# Reshaping a nanobody against a CheW-like domain

The target is a CheW-like domain-containing protein from Pseudomonadota.

Target sequence: MAQASPATRELKCLVLPMSGRALIVPNVAVAEIVTQQDVTQQSNAPDWLLGTGTWRGLEIPLIAFDRLCGERDAAPERTGRFVVMYGLEGEGAPPFYGVRIDALPRTETVDPQKLRPAEGSPHDSPLVAARASVGDRECLVPAFGRLGHELTRHIGRRA

Starting nanobody, numbered sequentially along its chain: QVQLQESGGGLVQPGGSLRLSCAASGSISSMNEVGWYRQPPGKQREWVATILLTGSIVYADSVKGRFAISRDNAKNTVYLQMNDLKPEDTAVYYCNAVEFFKQSWGQGTQVTVSS

In silico complex, binder last:
């Protein structure tokens, strides 16, 4: 028996540690946490597009979201840990992509209607939709639609 | 669950202007992204412009300087002012809204730029 509640306020999320700040994403957007993912670098790619990797027999794009946010990470060569995300639907959009993380994610509960710009001016990055304070940490909410579009633009595979 | 409905499309001569509207069934002030995409005849849907929850506005290079996106949160409406229209702007224009991971699309409105 399902009790549908349009007032369900809380969403299970994962906090994804990165250099500088963390991302926060809903659990339903996450396909898998992988700790040993090799990266095949892609020439002429923006610095935030690390390359591609093989995951469950699929070639997927692998990204450094902290670089999209302008962060210069102190340990740029620490690779291998990714969160594989479901892509949003759309023509040409990748069905999956990986986001590099610095440590294993933590579960948090978030009310999506309380997402607001964090204190101060709006963030300058076009791929950050919102900020949120979660515990003692400031977390970034990705602009999933825009991110999907940017990935589609830079994935030049032709079959 | 937000429903979106576009209006304001039509036939216009090159160099002309149109203003598209997108009425939302609920609040757009809390949406992570609101924006416009378009699908030219025989081509894949392409991005046009987005307003992010942070307030930042971004445009595709092909429309920068000619199109202006805006919103009226009190009316739950997103607008796309299109100026200096060119034949390559001919497309079905779709309103898009993303709340966290959920996205909604309108039905689309046809814009045709032809003499």
């Amino acid at each position: 028996m399902a009790q549908a509640s349009p007032a369900t306020r809380e969403l299970k999320c994962l906090v994804l540690p990165m250099s500088g700040r963390a991302l926060i994403v809903p659990n339903v957007a996450v396909a898998e946490i992988v700790t040993q993912q090799d990266v095949t670098q892609q020439s002429n790619a923006p610095d935030w597009l690390l390359g591609t990797g093989t995951w469950r027999g699929l070639e997927i794009p692998l990204i450094a979201f902290d670089r999209l946010c302008g962060e210069r990470d102190a340990a740029p060569e620490r690779t291998g840990r990714f969160v594989v995300m479901y892509g949003l639907e759309g023509e040409g959009a990748p069905p999956f992509y990986g986001v590099r993380i610095d440590a294993l994610p933590r579960t948090e509960t978030v009310d999506p209607q309380k997402l607001r710009p964090a204190e101060g001016s709006p963030h300058d990055s076009p791929l950050v939709a919102a900020r949120a304070s979660v515990g003692d940490r400031e977390c970034l909410v990705p602009a999933f639609g825009r991110l999907g579009h940017e990935l589609t633009r830079h994935i030049g595979r032709r079959a | 669950q937000v429903q979106l409905q576009e209006s304001g499309g039509g036939l216009v001569q090159p160099g002309g202007s149109l203003r598209l509207s997108c009425a939302a069934s609920g609040s757009i002030s809390s949406m992570n992204e609101v924006g416009w995409y378009r699908q030219p005849p025989g081509k894949q849907r392409e991005w046009v412009a987005t307003i992010l929850l942070t307030g930042s506005i971004v445009y595709a290079d092909s429309v920068k300087g000619r199109f202006a996106i805006s919103r009226d949160n009190a009316k739950n409406t997103v607008y796309l002012q299109m100026n200096d229209l060119k034949p390559e702007d001919t497309a079905v224009y779709y309103c898009n809204a993303v709340e966290f991971f959920k996205q909604s699309w309108g039905q689309g409105t046809q814009v045709t730029v032809s003499s």

All structures and binding effects described here come from computation, not from measurement.

## CDR1, CDR2 and their neighbours

The first mutant carries E33Y in CDR1 and is predicted to bind far more weakly than the starting nanobody, our initial template. The binder's E33 lies against target A143 and G145 and hydrogen-bonds to the backbone of F144, G145 and R146, where a helix begins. A carboxylate suits the exposed amide groups of a helix's first turn. Tyrosine probably cannot fill that role, and the mutant has no reliable placement on the target.

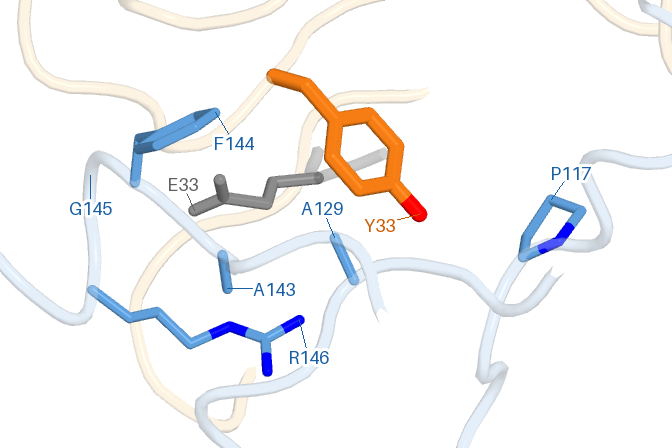
E33Y beside target A143 to R146, with the old side chain gray, the new one orange and target residues blue. Only one of the repeated predictions is pictured each time, with dashes for its possible hydrogen bonds; some don't hold up in repeat predictions, and the text doesn't count them.

Combining E33L with L52V in CDR2 makes predicted affinity much lower. Leucine has no side-chain group to bond with the helix, and valine shortens a residue that touched target P126. The binding geometry is left uncertain, and the two effects cannot be separated.

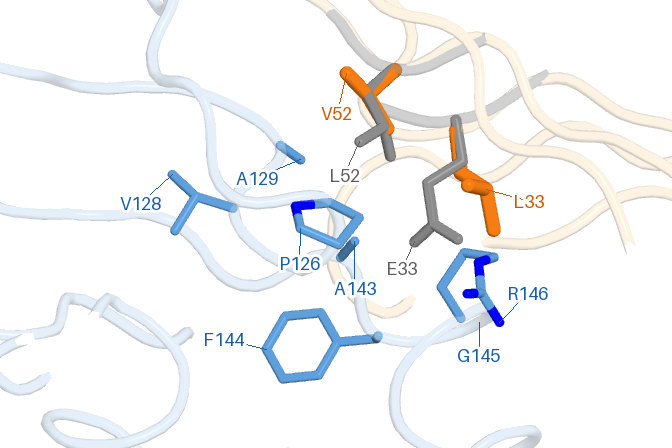
E33L and L52V, overlaid on the template's pose, near target P126 and A143 to R146.

Two CDR2 changes, L53V and S56G, are predicted to weaken binding. L53 touched target L115 and A130 and made a backbone hydrogen bond with A129, whereas V53 meets only P117. The binder's S56 merely grazed target H123, so position 53 seems the likelier cause, although CDR3 also loses contact with target C13 and one of its contacts with P26.

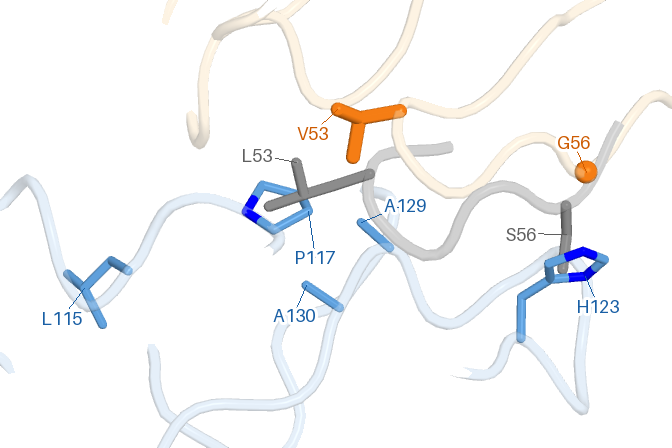
L53V and S56G with target L115, P117, H123, A129 and A130.

With E33N and the CDR3 change Q103Y, the nanobody is expected to be a far weaker binder. Asparagine is polar, but it lacks glutamate's reach and charge. Q103 rested on target L88 and bonded to the backbone of E89. Either loss could explain why no dependable complex emerges.

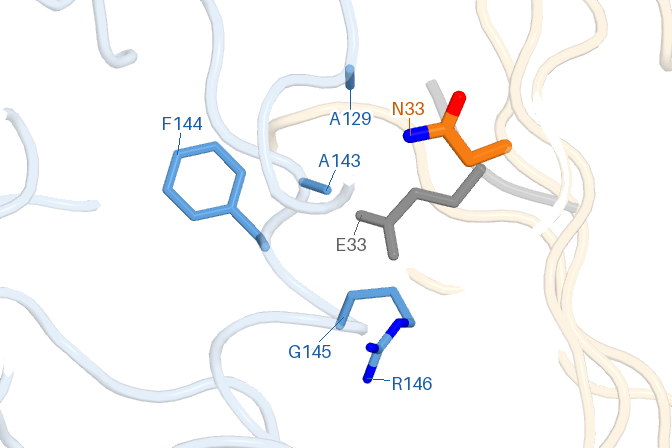
E33N, overlaid on the template's pose, beside target A143 to R146.

V58K in CDR2 and F100S in CDR3 are together predicted to diminish binding sharply. F100 filled a hydrophobic patch formed by target L11, C13, P26, L115 and V141, which a small, polar serine would cover poorly. V58 touched target P126 and R146, so lysine may bring like charges together. The mutant's pose is too uncertain to confirm either idea.

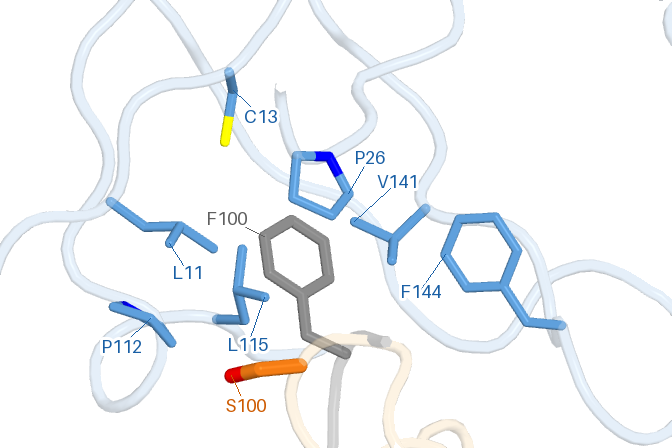
F100S, overlaid on the template's pose, among target L11, C13, P26, L115 and V141.

The mutant with N32D and E33L is predicted to bind much more weakly. It gives up the glutamate's bonds to the helix and places a charge where N32 touched the target's nonpolar A129. Again, no convincing arrangement is found.

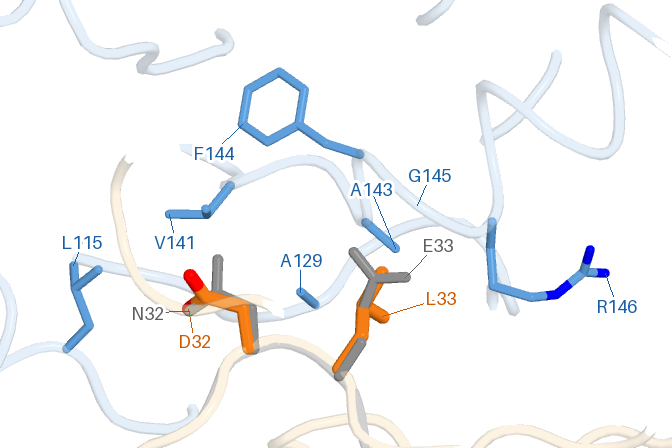
N32D and E33L, overlaid on the template's pose, near target A129, V141 and A143 to R146.

## Along the target loop around L115

For S30Y in CDR1 combined with L53I, predicted affinity is lower. S30 had no lasting contact, and Y30 reaches target R116. I53 also touches R116 and keeps A130, but loses L115 and the backbone bond to A129. Like valine, isoleucine branches close to the backbone, which may fit poorly here.

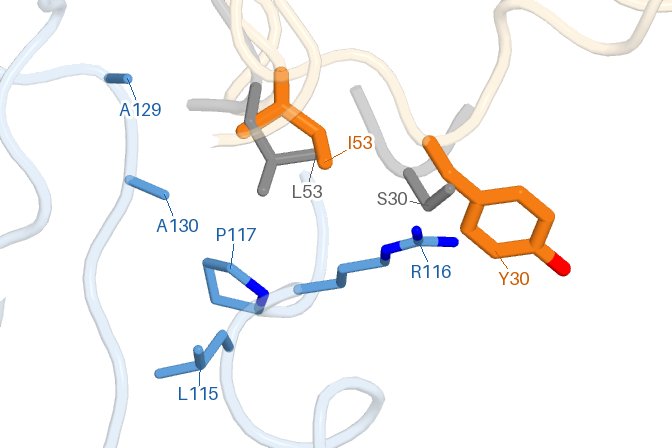
S30Y and L53I with target L115, R116, A129 and A130.

S30R alone leaves predicted affinity about the same. The arginine touches target Q113 and hydrogen-bonds to its backbone, but the cost of ordering a long, flexible side chain may cancel that gain. The change is not kept.

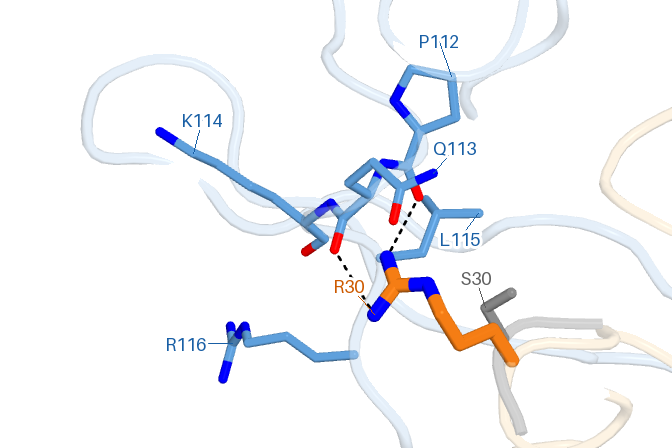
S30R beside target residues P112 to R116.

Pairing L53M with V58E is predicted to weaken binding. E58 forms a salt bridge with target R146 but leaves P126, while binder T50 loses R146 and binder L52 gains target A143. M53 lies along target L115, R116 and P117 without the backbone bond to A129. Every replacement of L53, branched or not, loses that bond, which suggests it matters in this pose. The starting nanobody remains the template.

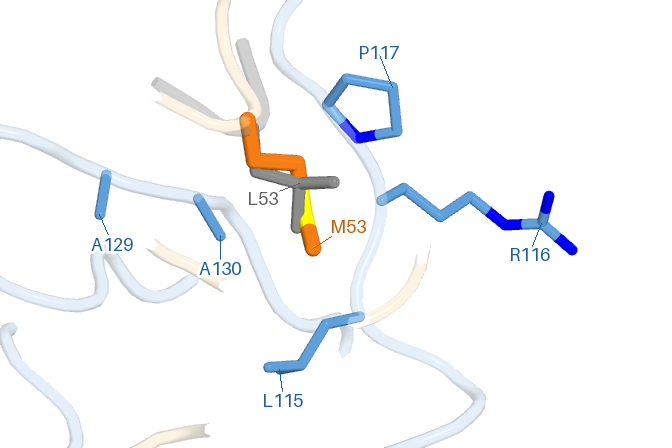
L53M with target L115, R116, P117, A129 and A130.

## Around target A129

The N32I mutant is predicted to bind more tightly. N32 touched only target A129, while I32 keeps that contact and extends to V141 and F144. Binder F100 also picks up target V25. These surroundings are nonpolar, so a hydrocarbon side chain probably suits them better than an amide. This mutant becomes the template.

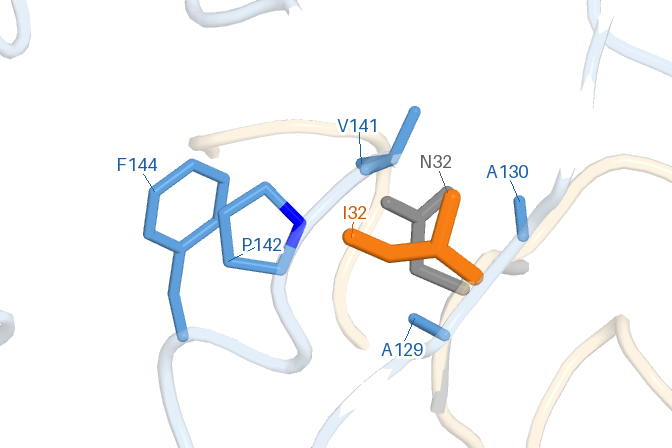
N32I among target A129, V141 and F144.

Adding T54L in CDR2 and F101I in CDR3 is predicted to boost binding. L54 trades threonine's packing and backbone bond with target A129 for contact with L115, R116 and P117. The smaller I101 keeps target A29 and Y86 but gives up P26, L88 and F144.

The whole nanobody also shifts. Its Y37, S56 and V98 now reach target H149, E119 and G145, respectively, while its I32 leaves A129 and F144 and its W47 leaves H149. The benefit may come from this new seating, and neither change can be credited alone. Both join the template.

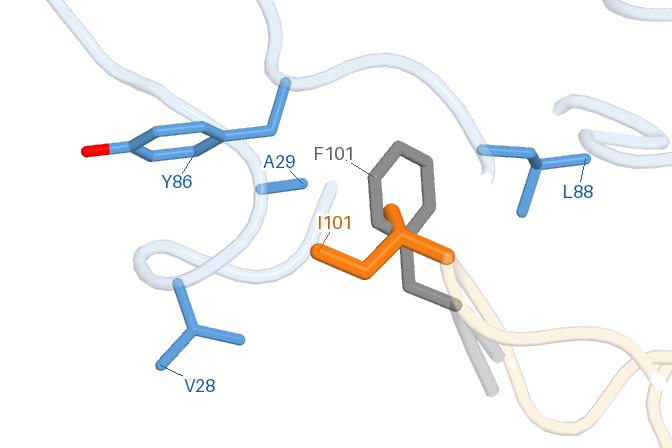
F101I near target V28, A29, Y86 and L88, with the previous binder overlaid on the new pose.

With S56K in CDR2, predicted affinity is higher. Where serine touched target E119, lysine forms a salt bridge with D124, hydrogen-bonds to the backbone of S125 and V128, and lies against A129. An acidic side chain and nearby backbone carbonyls make a natural site for its positive tip, which likely explains the gain.

The pose moves again: binder I32 regains target F144, framework Y37 hydrogen-bonds to target R146 and H149, and binder I101 leaves target A29. S56K is carried forward.

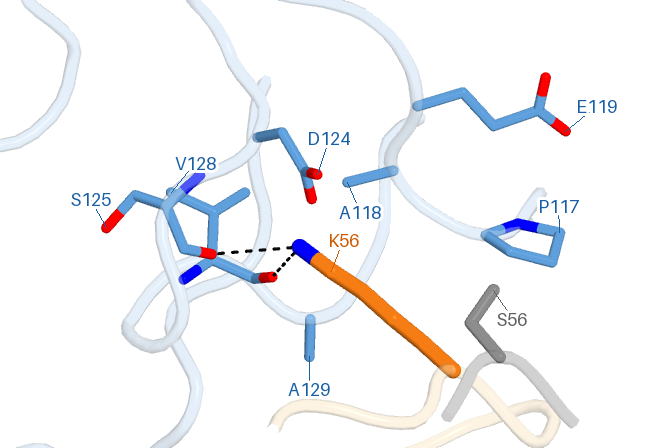
S56K with target E119, D124, S125, V128 and A129.

## The target helix at F144 and the CDR3 loop

On this template, E33Y is predicted to diminish binding greatly. E33 has held its bonds to the backbone of target F144, G145 and R146 through both shifts, and with tyrosine there the nanobody finds no trustworthy pose. The contacts gained elsewhere apparently cannot compensate.

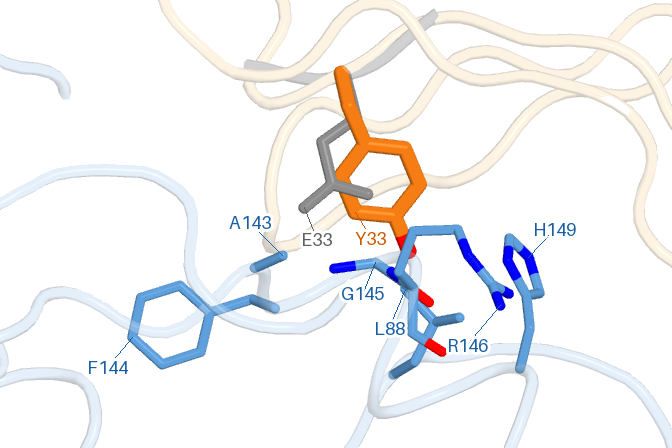
E33Y, overlaid on the template's pose, near target A143 to R146 and H149.

I101F, which restores the original residue, is expected to give a much weaker binder. I101 now touches target G87 and makes a backbone hydrogen bond with E89. F101 keeps that bond and contacts target V28, A29 and L88, but binder Y37 loses its bonds to target R146 and H149, and binder T50 loses R146. The larger ring may tilt the nanobody away from the helix, so that added local packing costs contacts elsewhere. The template keeps isoleucine.

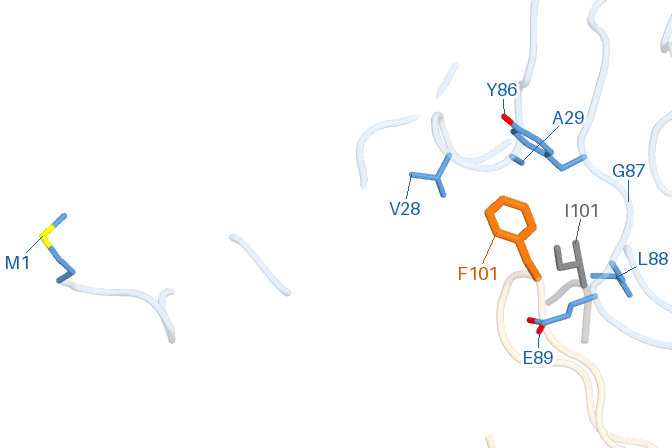
I101F with target V28, A29 and Y86 to E89.

Predicted affinity is far lower when E33L is joined by F100M. In the template, F100 now sits against target V28, A29 and F144. Methionine is hydrophobic but lacks the flat ring, and leucine removes E33's side-chain bonds. With both changed and the geometry unresolved, methionine's own effect is unknown.

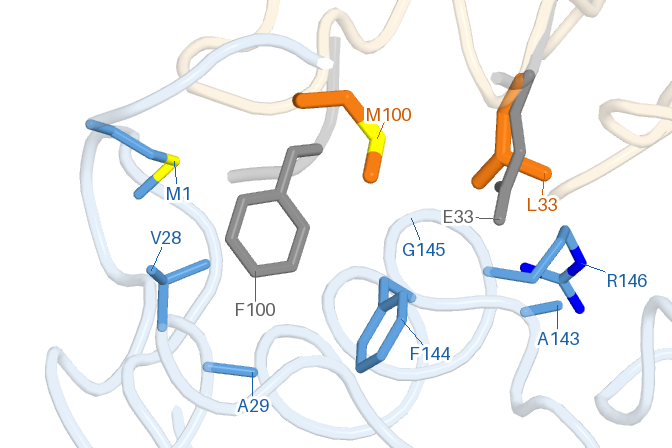
E33L and F100M, overlaid on the template's pose, near target V28, A29 and A143 to R146.

E33W with F100K is predicted to weaken binding severely. Tryptophan puts a bulky ring where the carboxylate met the helix, and lysine brings a charge to the nonpolar site of F100. Both are plausible causes, though there is no reliable structure to show what happens. Neither is kept.

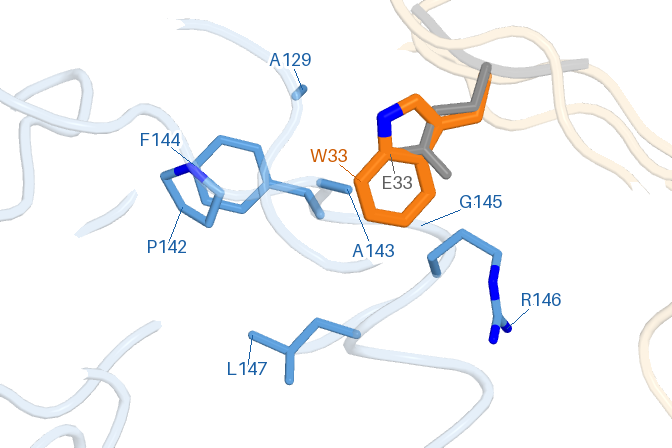
E33W, overlaid on the template's pose, beside target P142 to L147.

## The whole interface

The best design carries N32I, T54L, S56K and F101I. It is predicted to bind far more tightly than the starting nanobody, and its interface is modelled with confidence.

Final sequence: QVQLQESGGGLVQPGGSLRLSCAASGSISSMIEVGWYRQPPGKQREWVATILLLGKIVYADSVKGRFAISRDNAKNTVYLQMNDLKPEDTAVYYCNAVEFIKQSWGQGTQVTVSS

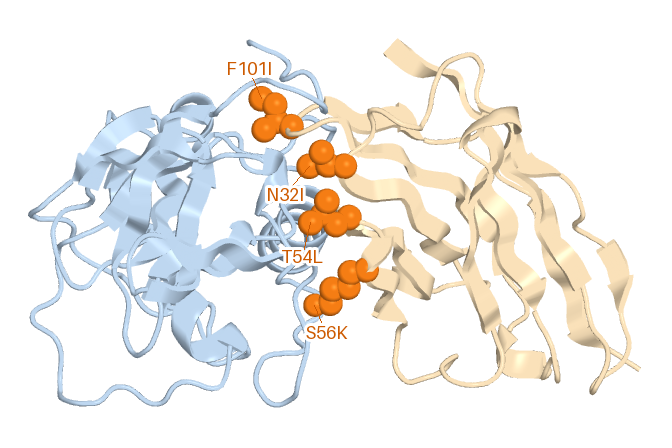
The final complex, with the target pale blue, the binder pale orange and the side chains that differ from the start as orange spheres.

The predictions favor a binder with glutamate at position 33, bonded to the backbone of target F144, G145 and R146. Around it they favor nonpolar side chains: isoleucine at 32 against target F144, and the retained phenylalanine at 100 against target V28, A29 and F144. In CDR2, lysine at 56 suits target D124 and the neighbouring backbone. Leucine at 54 covers target L115 to P117, though its contribution is never isolated. In the final pose, isoleucine is preferred to phenylalanine at 101, apparently because it lets framework Y37 bond to target R146 and H149.

The predictions argue most strongly against replacing E33, although only tyrosine is tested there alone. Mutants that replace the binder's F100, or L53 in the starting pose, also fare poorly, always in company with another change. A new contact, such as the hydrogen bond from binder R30 or the salt bridge from binder E58, does not by itself signal higher predicted affinity, so each change is best judged across the whole interface.